User: The target is an inorganic diphosphatase from Labilibaculum, and the binder is a nanobody.

Target sequence: MTYWDILDEFIKSNKLVIDRKKGTTHPKYENMIYPVDYGFIANTKSMDGGGIDIFIGEEKEKKINGIICIADRIKNDSEIKIIYGCSEKEIEVVLYFLNNSDYMKAIFINHDNNS

Starting nanobody: EVQLLESGGGLVQAGDSLRLSCAASGRTNPHDPMGWFRQAPGKEREFVAAISGYLRITYYADSVKGRFTISRDNAKNTVYLQMNSLKPEDTAIYYCAAGNGRPPLDYGDESEYDYWGQGTQVTVSS

Backbone model:
Amino acid sequence: MTYWDILDEFIKSNKLVIDRKKGTTHPKYENMIYPVDYGFIANTKSMDGGGIDIFIGEEKEKKINGIICIADRIKNDSEIKIIYGCSEKEIEVVLYFLNNSDYMKAIFINHDNNS
Amino acid sequence: EVQLLESGGGLVQAGDSLRLSCAASGRTNPHDPMGWFRQAPGKEREFVAAISGYLRITYYADSVKGRFTISRDNAKNTVYLQMNSLKPEDTAIYYCAAGNGRPPLDYGDESEYDYWGQGTQVTVSS
């Protein structure tokens, strides 16, 4: 059982809730437009007390592509976000989206190389 | 200031190979998209190749696909163009280009790139 197997269990056993649709504006940062659907996994917990965040792409075959590790200078925190069902182009634009300012930065950890 | 400096151009014969380099200096984001464009005498500048900043996804003009390979070294802030099986019609000034802080909608569109080098001449004799 790997780290990725446990994340698969979270997705398999719980509802995915989309709370920001692709093309909508971030509620606090007006120039941030979501490049893919964004939400969380119900009945999971992150450091903020909400569910584990997830970006959901438009690939027909849904699988975990990897995770994003994010550092947020405003919230003074770090968390993960799951990348699920995304094409390479969708992952690229999510990385641009999350790295678009000096107040947060993100790195991507690819599933295929982390067995 | 962002500056792009191309190198590696020259005079070669048809069938030869040549490798171009583009060193970026100044306040570049190492994850900005980078690309190569070229302009032959009397023609408009055309797209050659591009590479994305995070996942290194590559894009090529049909005329160079299979012969040219773009790559990047983010630690050196440098992009390369390996040009194999060169033809006289590859003769042009080759320009390095870099974007600024946003993903291109079309990597082959000049308007997606904010910074440009001075160019390096590649001449392929028959």

Where do they meet?

Model: The site comprises the target's helical residues E88, K89, I91, E92, V93, L95, Y96 and N99, plus F108 on a strand. All structures and outcomes here are predictions, with no measured affinities behind them. Numbering runs sequentially along each chain, not by an antibody scheme. Every mutation is in the nanobody, and each variant is built from and compared with the current lead, initially the starting design.

User: What do Y54K, I57H and P103W do together?

Model: They are predicted to impair binding severely. Originally, Y54 in CDR2 lies against target E92, L95, Y96 and N99, I57 against target E88, and P103 in CDR3 against target V93 and Y96. The variant cannot be placed reliably, so its new contacts are unknown.

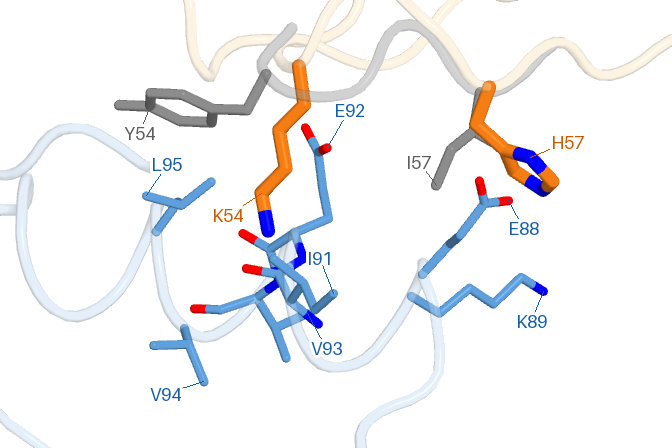
Y54K and I57H overlaid on the earlier pose near target E88, E92 and L95, with old side chains gray, new ones orange and target residues blue. In every panel, a dashed line is a polar contact in that particular model; the text follows the consensus of the predictions, so the two can differ.

User: And Y54K alone?

Model: It ranks far lower, again without a dependable pose. A flexible, charged lysine probably cannot replace the broad ring that covers target L95 and Y96.

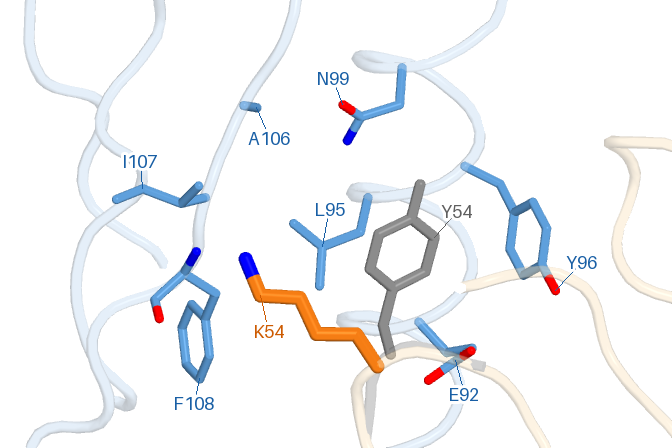
Y54K overlaid on the earlier pose near target E92, L95, Y96 and N99.

User: What about Y54H, Y59Q and R102L?

Model: This is a large predicted loss. Besides shrinking the ring at 54, it replaces Y59, which rests on target K89, and CDR3's R102, which grazes target Y96. The resulting pose is uncertain, and the effects cannot be separated.

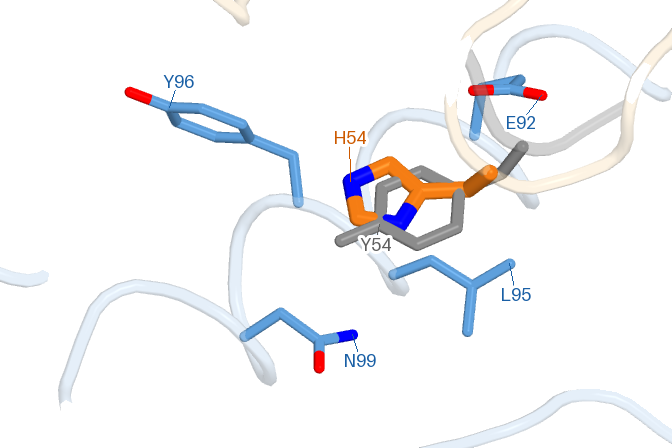
Y54H beside target E92, L95, Y96 and N99.

User: How do S52I, G53Y and Y59W fare?

Model: The variant is far inferior by the score. In the current lead, S52 and the G53 backbone both hydrogen-bond to target E92, while Y59 meets target K89. Three larger side chains may crowd CDR2, though no trustworthy pose shows this.

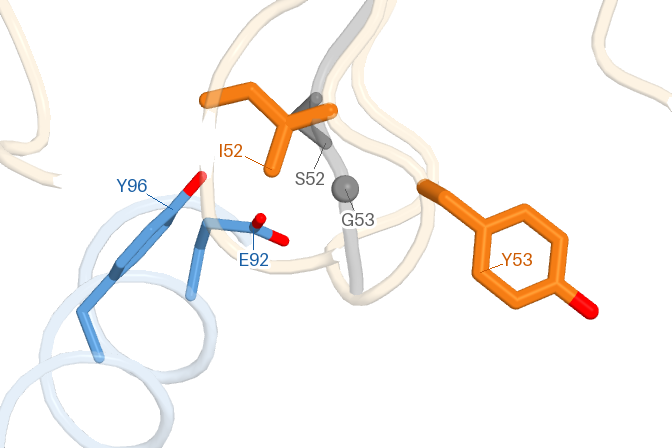
S52I and G53Y overlaid on the earlier pose near target E92 and Y96.

User: What happens with D32N?

Model: It is predicted to improve binding and becomes the current lead. D32 in CDR1 only brushes target Y96, and N32 has no stable contact. Elsewhere, binder R102 settles against target Y96 and P103 against target E92, while binder H31 loses its backbone hydrogen bond to Y96. Direct contacts at 32 don't explain the gain, but removing a negative charge near a site bearing glutamates may help.

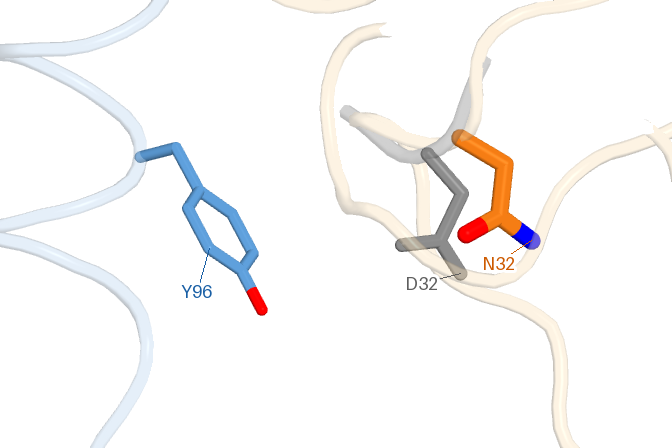
D32N beside target Y96.

User: What about L55I, I57L and Y107Q?

Model: That variant ranks lower. L55 in CDR2 sits on a hydrophobic patch of target I91, L95 and F108, and isoleucine trades the L95 contact for E88. L57 still meets target E88, while position 107 in CDR3 swaps a faint touch on target E92 for one on K89. Poorer coverage of the patch may contribute, but it isn't isolated.

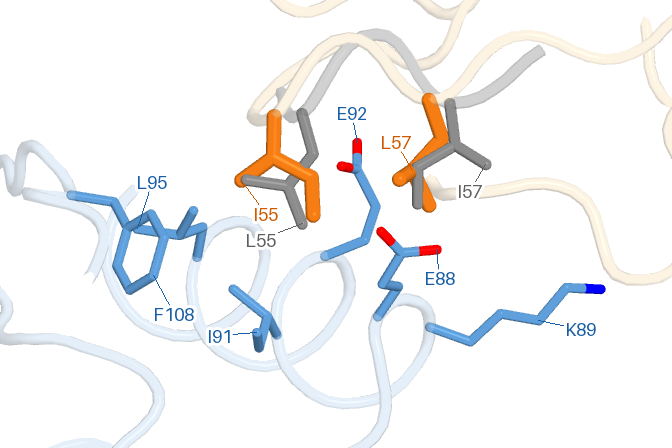
L55I and I57L near target E88, I91, L95 and F108.

User: And Y54F, L55F and Y59L?

Model: Predicted binding is greatly impaired. These remove the hydroxyl at 54, enlarge the residue on the hydrophobic patch and take away the ring against target K89. With no reliable pose, the cause stays open.

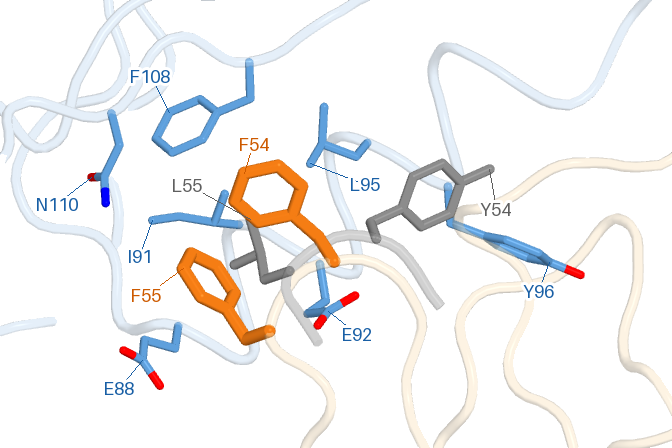
L55F and Y54F near target I91, L95, Y96 and F108.

User: How does S52T with Y54R and Y59F compare?

Model: It ranks much lower. The mutations add a branch beside target E92, put a charge where tyrosine covers target L95 and Y96, and remove a hydroxyl from the ring on target K89. The placement is too uncertain to show which matters.

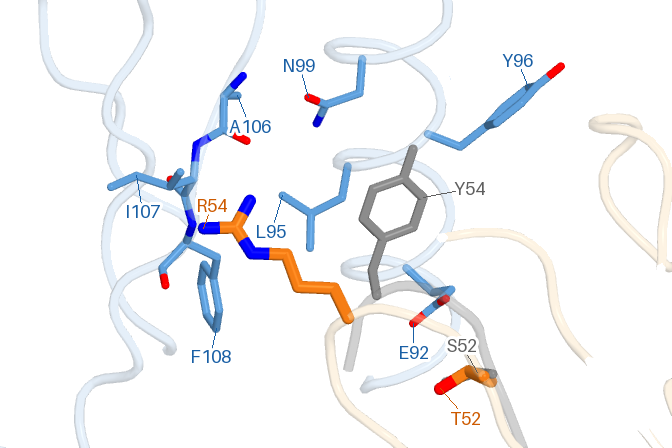
Y54R and S52T overlaid on the earlier pose near target E92, L95 and Y96.

User: What does Y54I do?

Model: It brings a large predicted loss. Isoleucine keeps the backbone hydrogen bond to target E92 and still touches E92, L95 and Y96, but no longer reaches N99; binder L55 adds contact with E92. Hydrophobicity alone therefore seems insufficient, and tyrosine's length and flat face probably matter.

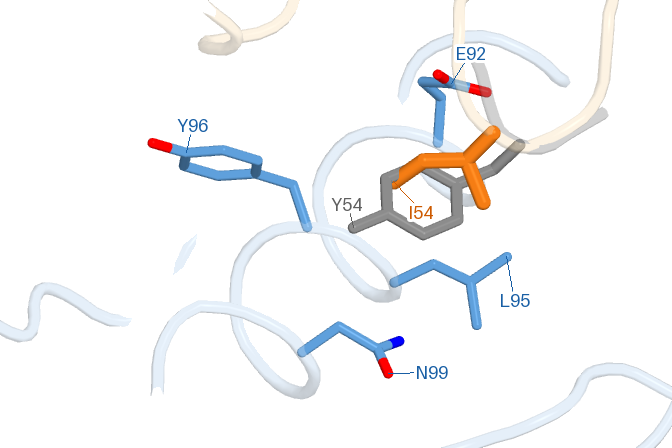
Y54I beside target E92, L95, Y96 and N99.

User: What about S52D, G53P and L105E?

Model: By the score this is far inferior, and no clear pose emerges. Aspartate brings a like charge to serine's partner, target E92, and proline lacks the backbone NH that glycine can offer it. Either could hurt, as could adding charge at CDR3's L105, which only skims target K89.

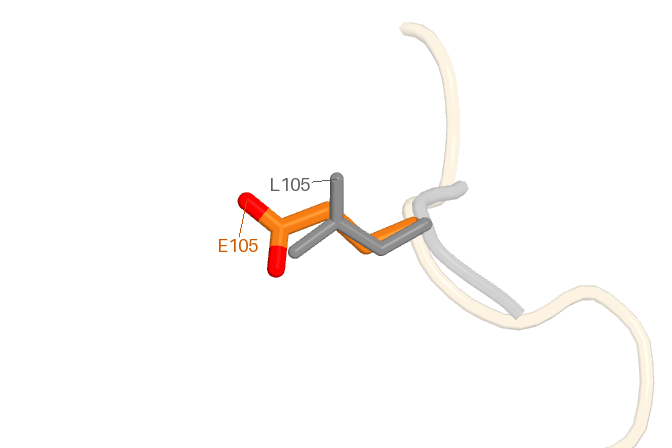
L105E overlaid on the earlier pose, with no target residue close enough to draw.

User: And L55K?

Model: It is predicted to impair binding sharply, leaving no credible pose. Putting a charge where leucine covers target I91, L95 and F108 is probably costly, because lysine would have to shed water there.

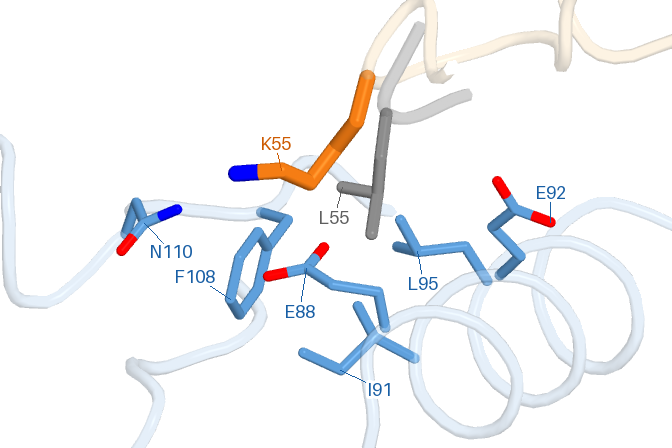
L55K near target I91, L95 and F108.

User: What about L55W?

Model: Tryptophan also ranks far lower, with its placement unresolved. It is hydrophobic but much bulkier than leucine, which suggests that the same patch selects for size and shape too.

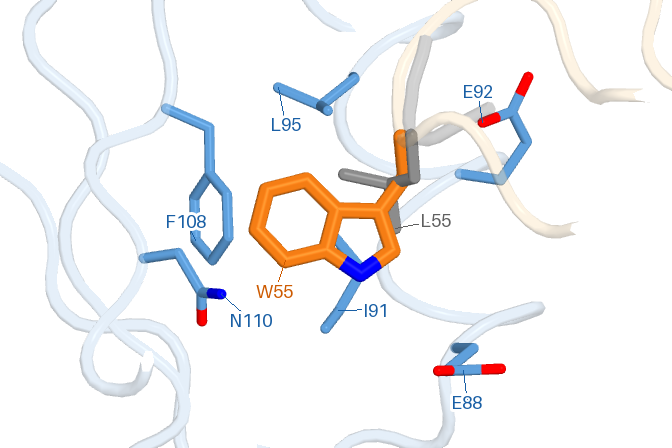
L55W near target I91, L95 and F108.

User: How do G53F, I57T and L105T fare?

Model: They give a predicted gain and join D32N in the current lead. T57 keeps isoleucine's contact with target E88 and adds a hydrogen bond, as suits a hydroxyl beside a carboxylate. T105 makes a backbone hydrogen bond to target K89, which leucine hardly reached, and F53 retains glycine's backbone bond to target E92. Binder N32 now also bonds to E92, and binder Y107 leans on K89. The richer polar network plausibly explains the gain, though no single mutation can be credited.

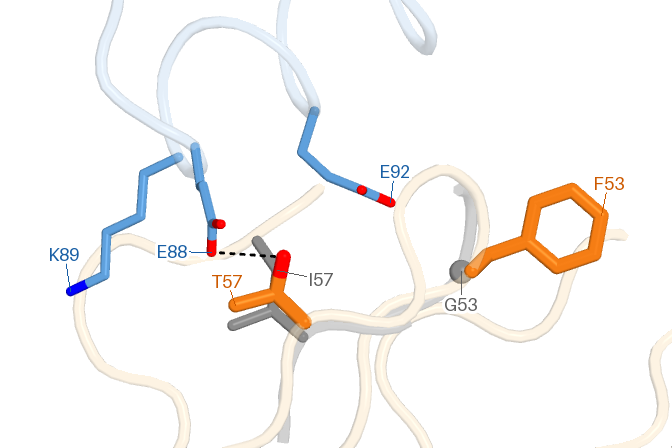
I57T and G53F near target E88, K89 and E92.

User: What does N32D do here?

Model: The reversal ranks far lower. Asparagine's hydrogen bond to target E92 disappears, and aspartate finds no lasting contact. This fits the earlier D32N result: an amide can donate a hydrogen bond to glutamate, whereas a carboxylate probably repels it.

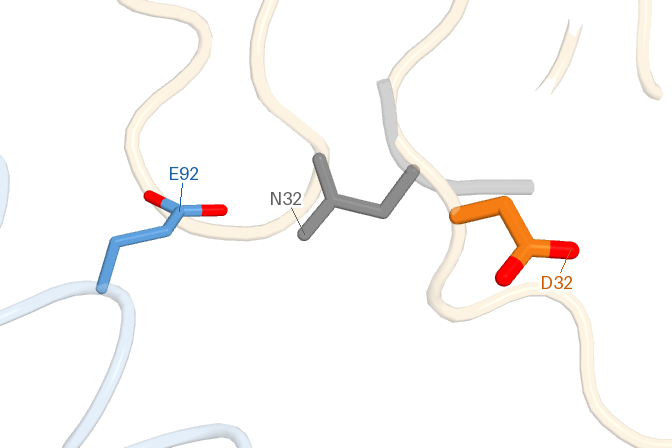
N32D beside target E92.

User: And S52Y, R102L and Y107T?

Model: Together they cause a large predicted loss. Y52 presses on target K89 and E92 but lacks serine's hydrogen bond. Binder F53 also loses its bond to E92, and L55 exchanges target L95 for E92. L102 still meets target Y96, and T107 replaces packing on K89 with a hydrogen bond. Bulk at 52 may be displacing CDR2.

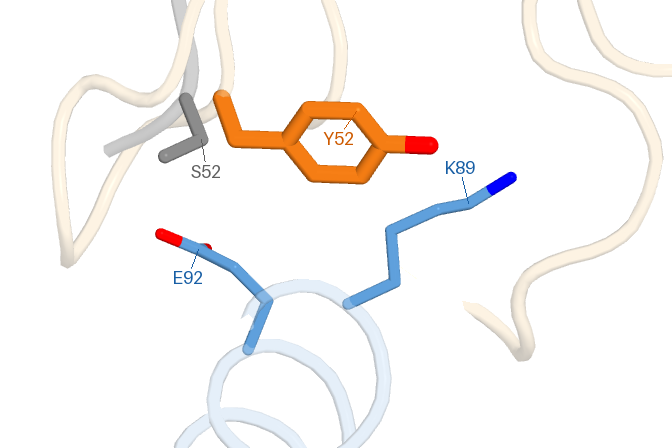
S52Y beside target K89 and E92.

User: What about N32L, S52M and T105Y?

Model: This variant is much inferior by the score. Positions 32 and 52 both lose their hydrogen bonds to target E92, though M52 still touches it. Y105 keeps the backbone bond to target K89 and reaches V93, but the pose shifts: L55 leaves target L95 for E92, R102 leaves target Y96, and P103 leaves E92. The lost polar bonds plausibly outweigh the added packing.

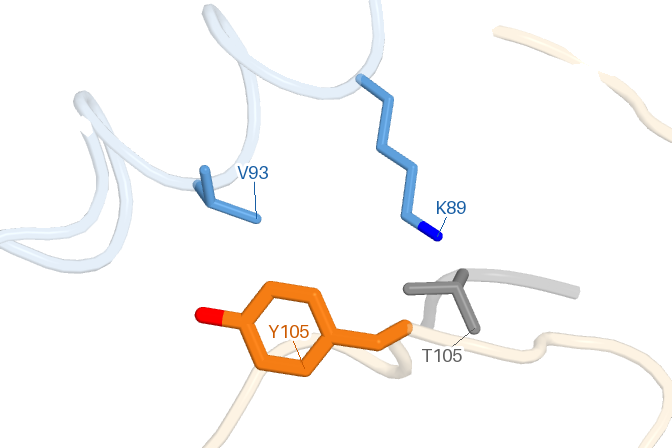
T105Y beside target K89 and V93.

User: What does S52I do alone?

Model: It is predicted to impair binding heavily, and no convincing pose remains. Serine's hydroxyl bonds to target E92, while isoleucine is larger and nonpolar, so lost bonding, crowding or both may be responsible.

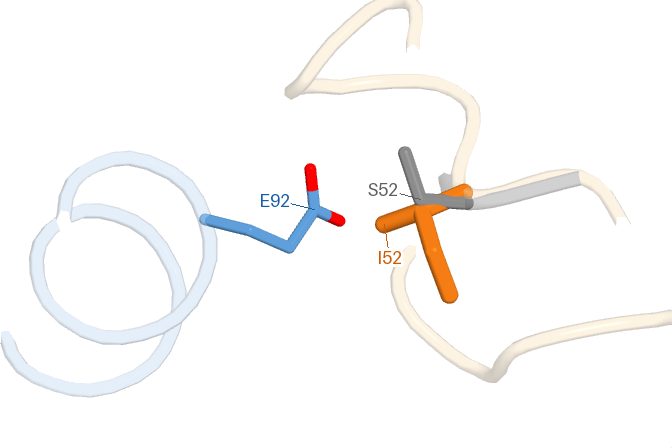
S52I overlaid on the earlier pose near target E92.

User: Which design ranks highest overall?

Model: The one carrying D32N, G53F, I57T and L105T. It ranks far higher than the start, and its interface is predicted with confidence.

Final sequence: EVQLLESGGGLVQAGDSLRLSCAASGRTNPHNPMGWFRQAPGKEREFVAAISFYLRTTYYADSVKGRFTISRDNAKNTVYLQMNSLKPEDTAIYYCAAGNGRPPTDYGDESEYDYWGQGTQVTVSS

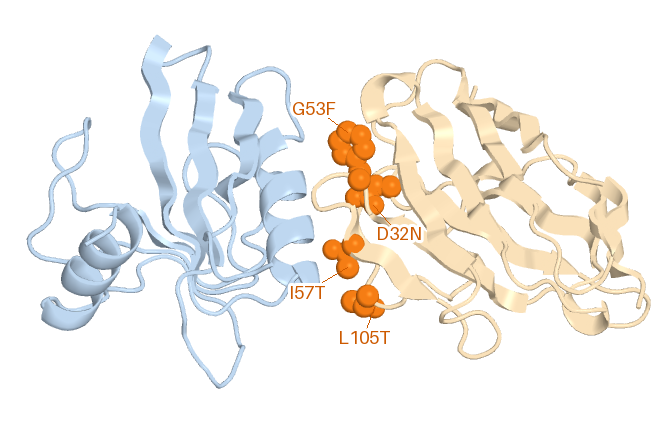
The final complex, with the target pale blue, the binder pale orange and side chains that differ from the start as orange spheres.

User: What does this target want from a binder?

Model: The predictions favor surrounding target E92 with hydrogen-bond donors: a neutral amide at binder position 32, a small serine at 52, and the backbone of 53 to 55. Next to these, they favor tyrosine at 54 across target L95, Y96 and N99, and leucine at 55 on target I91, L95 and F108.

Around that core, F53, T57 and T105 are favored as a set, with hydrogen bonds from the threonine positions to target E88 and K89. Binder Y59 and Y107 rest on K89, and R102 and P103 on target Y96, although none of these is tested alone.

The predictions argue against an acid at 32, a bulky replacement at 52, lysine or isoleucine at 54, and lysine or tryptophan at 55.